# Fitting an antibody to Helicobacter virulence-associated protein 2

This largely helical site on virulence-associated protein 2 mixes hydrophobic side chains with lysines, glutamates and amides. A binder must cover nonpolar surface while compensating the polar groups it takes out of water.

Target sequence: MKNRKALNFDLSTNELKKHFNSTAEAYSQIKIFMIENGFEHRQYSGYISKEPMNEREITKLVRKLNKQLSWLSTCVLNFDVTDIGEQHDLTHLLTGKKSKIAEFEISNESNEAKKTELIRKHR

Starting antibody Fv: VH: QVQLVQSGAEVKKPGSSVKVSCKASGYDFTDYTMSWVRQAPGQGLEYLGIIIVIDSSPNYNEKFKGRVTITADKSTSTAYMELSSLRSEDTAVYYCARIFLFGPDSDDEGDVWGQGTMVTVSS VL: DVVMTQSPLSLPVTLGQPASISCRSSQSFLDSDDYDFLYWFQQRPGQSPRRLIYEVSNRASGVPDRFSGSGSGTDFTLKISRVEAEDVGVYYCMQVDFPQTTFGQGTKLEIK

All structures and binding outcomes here are computed, not measured. Numbering is sequential along each chain. Antibody residues are labelled heavy or light, and unlabelled residues belong to the target.

## 1. Heavy 32, 50, 102 and 103

The first variant changes heavy Tyr32 to Trp, heavy Ile50 to Pro, heavy Phe102 to Arg and heavy Gly103 to Pro. The first two originally graze the target. The phenylalanine rests against Ile32, Phe33, Gln68 and Leu69, while the glycine backbone hydrogen-bonds to Glu36 and Lys64.

Engineered into the starting design, our first reference, these replacements loosen predicted binding. No reliable pose emerges. Arginine may suit the nonpolar patch poorly, and proline lacks a backbone NH to donate.

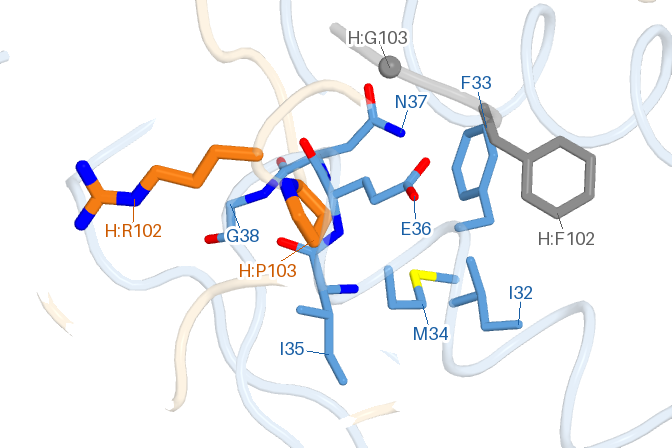
Heavy Phe102 to Arg and heavy Gly103 to Pro are overlaid on the reference pose near Ile32 and Glu36, with old side chains gray, new ones orange and target residues blue. Here and below, any dashes link polar atoms that lie close in one sampled model; the description keeps to bonds found in a majority of the models.

## 2. Heavy 54 and 104, light 35 and 96

We change heavy Ile54 to Glu, heavy Pro104 to Val, light Tyr35 to Phe and light Val96 to Gly. Of the originals, only the tyrosine makes substantial contact, with Lys67 and Gln68.

With these included, the binder is expected to outbind the reference, and all four carry forward. Heavy Glu54 forms a salt bridge with Lys31, light Phe35 lies along Lys60, Arg63, Lys64 and Lys67, and the light Gly96 backbone hydrogen-bonds to Gln68. Together these may outweigh a lost bridge between heavy Asp31 and Lys50.

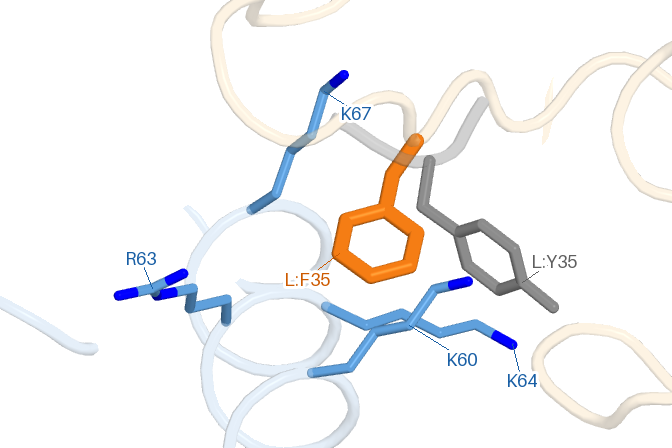
Light Tyr35 to Phe appears beside Lys60, Arg63, Lys64 and Lys67, with the old binder overlaid on the new pose.

## 3. Heavy 100, 101 and 103, light 37

Heavy Phe100 to Lys, heavy Leu101 to Lys and heavy Gly103 to His alter residues touching Glu36. Light Phe37 to Trp enlarges a ring contacting Lys64, Lys67 and Gln68.

This set likely makes a far looser binder than the reference, with no dependable pose predicted. Placing positive charge near Glu36 appears insufficient, perhaps because the loop's backbone bonds need a precise shape.

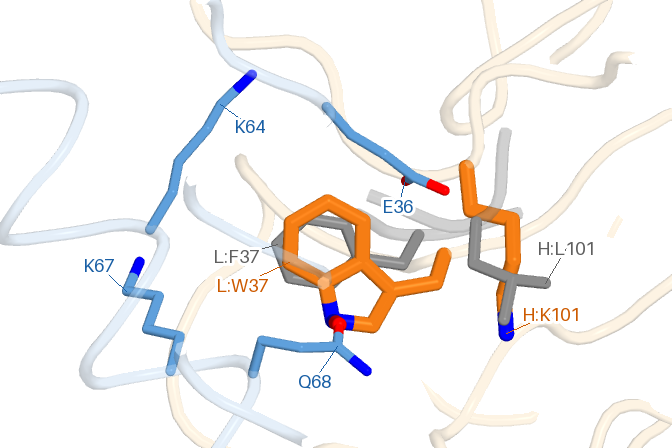
Light Phe37 to Trp and heavy Leu101 to Lys appear with Glu36, Lys64, Lys67 and Gln68.

## 4. Heavy 52 and 102

Heavy Ile52 to Trp enlarges a residue against Ser28, Lys31 and Ile32. Heavy Phe102 to Asp replaces the ring touching Ile32, Phe33 and Gln68.

When both are applied, predicted binding weakens sharply and the pose becomes uncertain. Tryptophan may crowd the helix, while aspartate could repel Glu36.

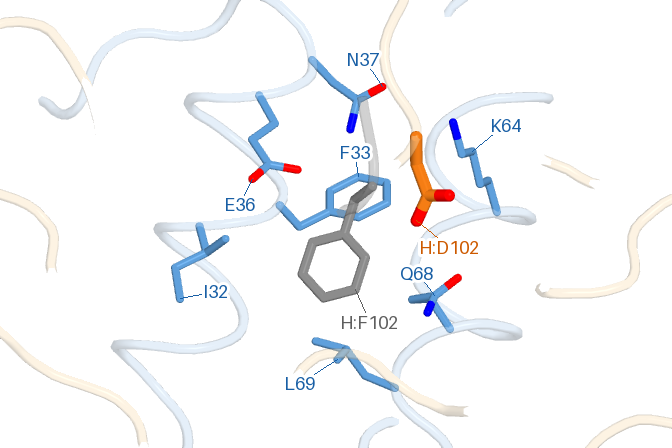
Heavy Phe102 to Asp is overlaid on the reference pose near Ile32, Phe33 and Glu36.

## 5. Heavy 52, light 98

Heavy Ile52 to Val shortens that same neighbor of Ile32. Light Phe98 to Met replaces a ring against Gln29 and Ile32.

Built into the reference, the pair tightens modelled binding and is kept. Valine touches Lys31, Ile32 and Ile35, and methionine retains the ring's partners. Heavy Thr33 gains a hydrogen bond to Glu36, although heavy Glu54 loses its salt bridge. Slimmer hydrophobic groups may let the surfaces settle together.

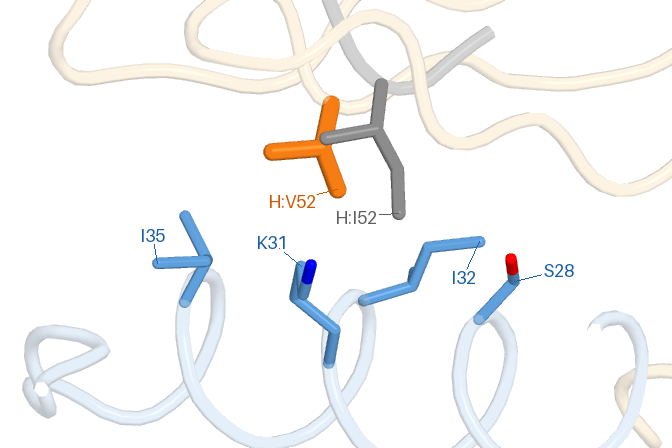
Heavy Ile52 to Val appears with Ser28, Lys31, Ile32 and Ile35.

## 6. Heavy 99 and 103, light 97

Heavy Ile99 to Leu and heavy Gly103 to Ala replace residues that brush Glu36. Light Asp97 to Leu replaces one that brushes Gln68.

As long as these are included, the binder is predicted to outbind the reference, which it now replaces. Heavy Ala103 fits against Glu36 and light Leu97 against Gln68, while heavy Leu99 makes no lasting contact. Light Met98 also reaches Gln68, and the Lys50 salt bridge returns. Filling small gaps plausibly helps, though no single replacement can be credited.

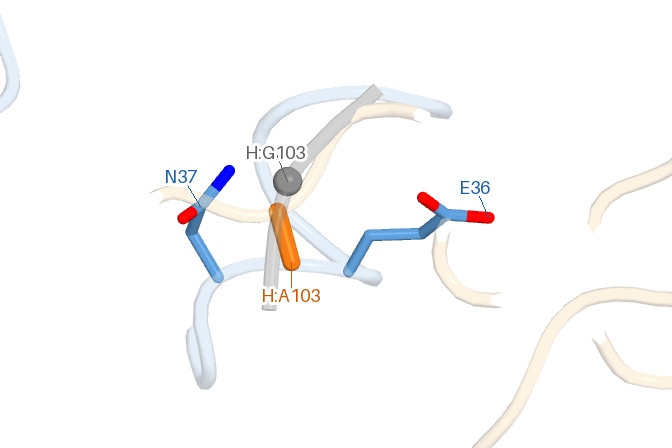
Heavy Gly103 to Ala appears beside Glu36 and Asn37.

## 7. Heavy 101, 102 and 105, light 35

Heavy Leu101 to Val and heavy Phe102 to Val alter residues whose backbones hydrogen-bond to Glu36. Heavy Asp105 to Tyr replaces the salt-bridge partner of Lys60, and light Phe35 to Ile replaces a ring on Lys64.

These likely make the binder far looser than the reference, and its predicted placement is unreliable. Lost aromatic surface, lost charge pairing or a distorted loop could each contribute.

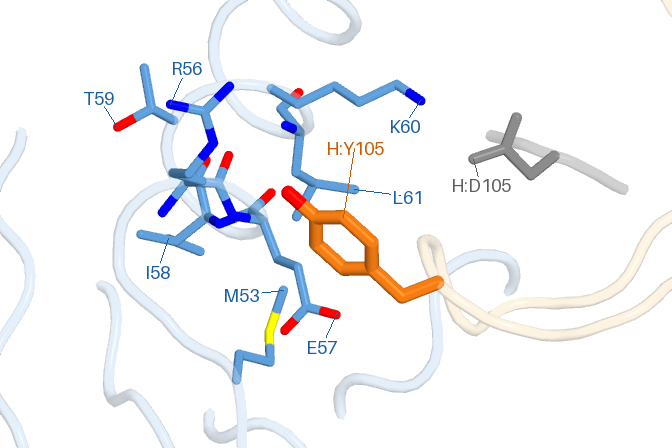
Heavy Asp105 to Tyr is overlaid on the reference pose near Arg56, Glu57 and Lys60.

## 8. Heavy 33, 52 and 100, light 36

Heavy Thr33 to Asn changes a partner of Glu36, and heavy Phe100 to His a marginal neighbor. Heavy Val52 to Ser changes a contact with Lys31, Ile32 and Ile35, and light Asp36 to Ser the salt-bridge partner of Lys67.

When these are applied, modelled binding should weaken. Asparagine hydrogen-bonds to Glu36 and the Ile32 backbone, but heavy Ser52 scarcely reaches the target and the Lys67 bridge disappears. Those losses probably outweigh the added bonding.

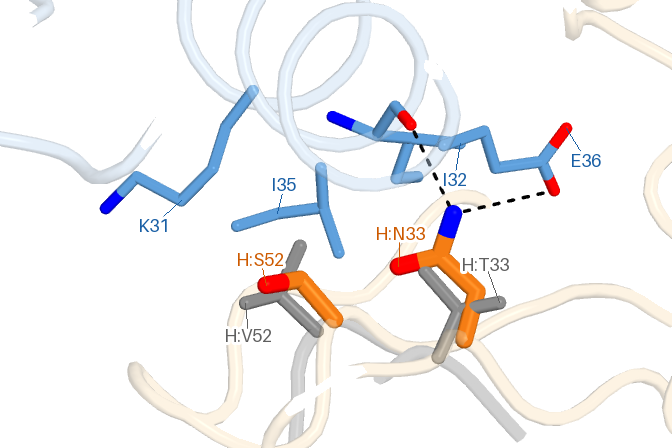
Heavy Thr33 to Asn and heavy Val52 to Ser appear with Lys31, Ile32, Ile35 and Glu36.

## 9. Heavy 50, 57 and 100, light 35

We change heavy Ile50 to Thr, heavy Ser57 to Arg, heavy Phe100 to Met and light Phe35 to Leu. The originals respectively touch Ile32, hydrogen-bond to Lys31, graze Glu36 and cover Lys64.

Engineered into the reference, they greatly loosen predicted binding. Packing largely survives, but heavy Arg57 puts positive charge beside Lys31. Exchanging a hydrogen bond for repulsion is a plausible cause.

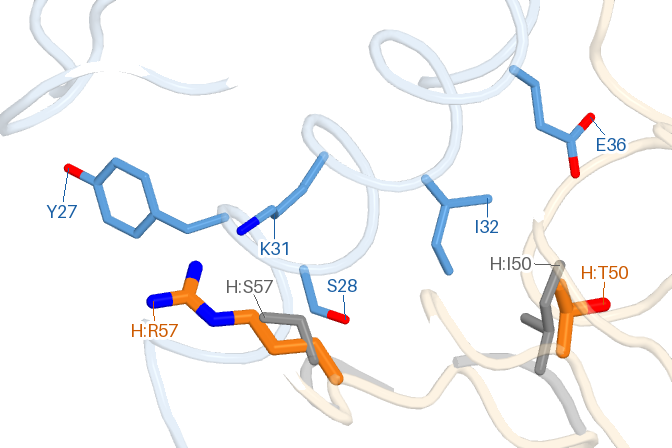
Heavy Ser57 to Arg and heavy Ile50 to Thr appear with Ser28, Lys31 and Ile32.

## 10. Heavy 101 and 104

Heavy Leu101 to Val alters a backbone partner of Glu36. Heavy Val104 to Ile enlarges a residue that touches Lys60 and Lys64 and bonds to Asn37 through its backbone.

With both included, the binder is expected to fall far below the reference. No trustworthy pose is available to explain why, although even conservative changes in branching might disturb this loop.

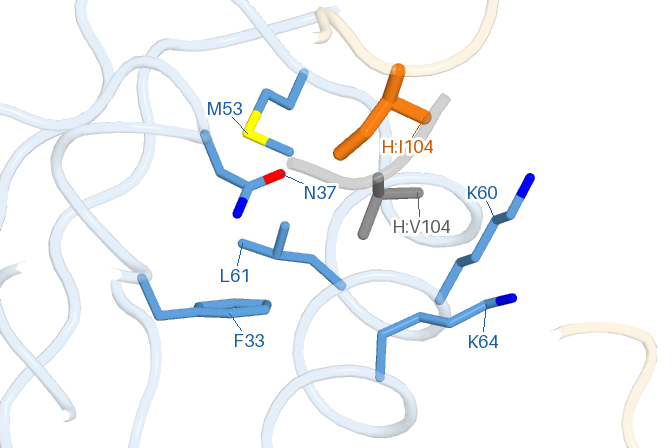
Heavy Val104 to Ile is overlaid on the reference pose near Asn37, Lys60 and Lys64.

## 11. Heavy 34, light 98

Heavy Met34 to Ile changes a residue without stable target contact. Light Met98 to Gln changes one touching Gln29, Ile32, Gln68 and Leu69.

The pair likely makes a much looser binder in the prediction. Glutamine keeps a backbone bond to Gln68 but stops packing against it and Ile32. An amide may be too polar here, though an indirect effect of heavy Ile34 remains possible.

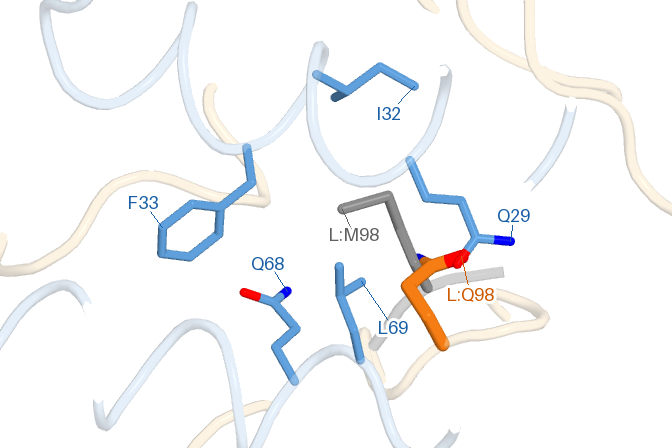
Light Met98 to Gln appears with Gln29, Ile32, Gln68 and Leu69.

## 12. Heavy 33, light 35

Heavy Thr33 to Tyr enlarges a hydrogen-bond partner of Glu36. Light Phe35 to Tyr restores the starting hydroxyl to the ring on Lys64.

When both are applied, computed binding weakens greatly, leaving no credible pose. Since the starting design accommodates light Tyr35, crowding by heavy Tyr33 seems the likelier cause.

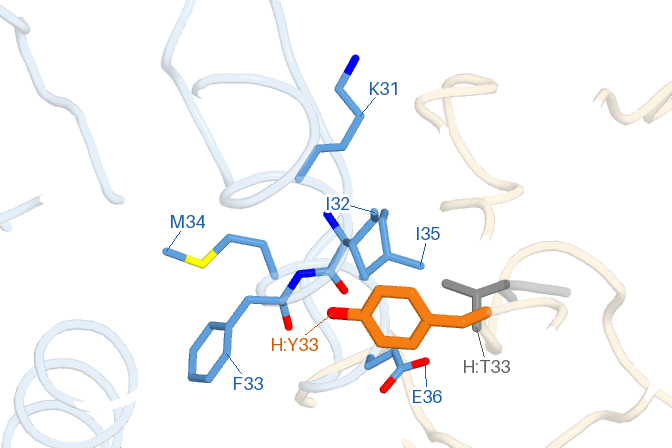
Heavy Thr33 to Tyr is overlaid on the reference pose near Ile32, Ile35 and Glu36.

## 13. Heavy 50, light 98

Heavy Ile50 to Val and light Met98 to Tyr both alter residues resting on Ile32.

Introduced into the reference, they loosen predicted binding severely, and the pose is unresolved. Valine may leave a gap, while tyrosine may be too rigid or polar for the space methionine fills.

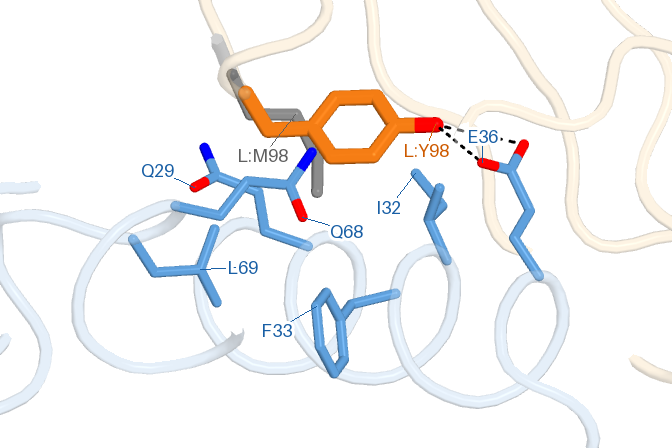
Light Met98 to Tyr appears with Gln29, Ile32, Gln68 and Leu69.

## 14. Heavy 55, 100 and 103, light 34

Heavy Asp55 to Tyr replaces the salt-bridge partner of Lys31, and heavy Ala103 to Leu enlarges a contact with Glu36. Heavy Phe100 to Lys and light Asp34 to Tyr change residues that only skim the target.

With these included, the binder is predicted to underperform the reference by a wide margin. Heavy Tyr55 reaches Lys31, Ile35 and His41, heavy Leu103 shifts to Asn37, and light Tyr34 meets Lys60. This packing apparently cannot repay the lost bridges from heavy Asp55 to Lys31 and heavy Lys65 to Glu25.

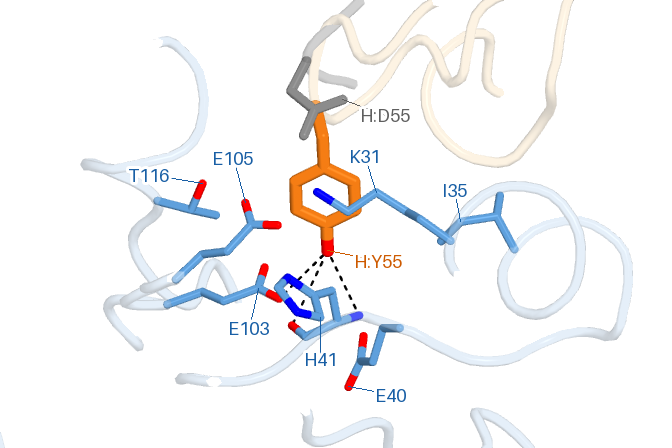
Heavy Asp55 to Tyr appears with Lys31, Ile35 and His41, with the old binder overlaid on the new pose.

## What this target wants

Variant 6, which also carries the replacements of variants 2 and 5, is the best design, with predicted binding far better than the start.

Final sequence: VH: QVQLVQSGAEVKKPGSSVKVSCKASGYDFTDYTMSWVRQAPGQGLEYLGIIVVEDSSPNYNEKFKGRVTITADKSTSTAYMELSSLRSEDTAVYYCARLFLFAVDSDDEGDVWGQGTMVTVSS VL: DVVMTQSPLSLPVTLGQPASISCRSSQSFLDSDDFDFLYWFQQRPGQSPRRLIYEVSNRASGVPDRFSGSGSGTDFTLKISRVEAEDVGVYYCMQGLMPQTTFGQGTKLEIK

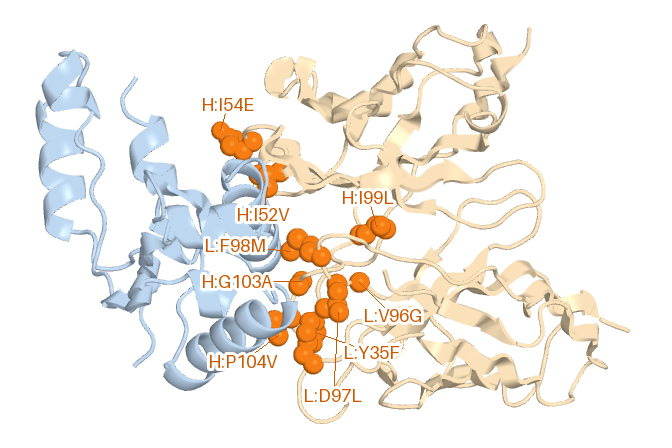
The final complex shows the target in pale blue, the binder in pale orange and the changed side chains as orange spheres.

The predictions favor hydrophobic cover for Ile32 from heavy Ile50, heavy Val52, heavy Phe102 and light Met98. Light Phe35, light Phe37 and light Leu97 extend that cover across Lys64, Lys67 and Gln68. Glu36 and Asn37 are best met by backbone hydrogen bonds from heavy 101, 102 and 104, with compact heavy Thr33 and heavy Ala103 alongside. Aspartates at heavy 31, 55 and 105 and light 36 pair with the surrounding lysines.

Because replacements come in groups, individual preferences remain inferences. The predictions argue against charged or polar groups over Ile32, positive charge beside Lys31, bulky residues at heavy 33 or 103, altered branching in the heavy 101–104 loop, and surrendering the aspartate salt bridges.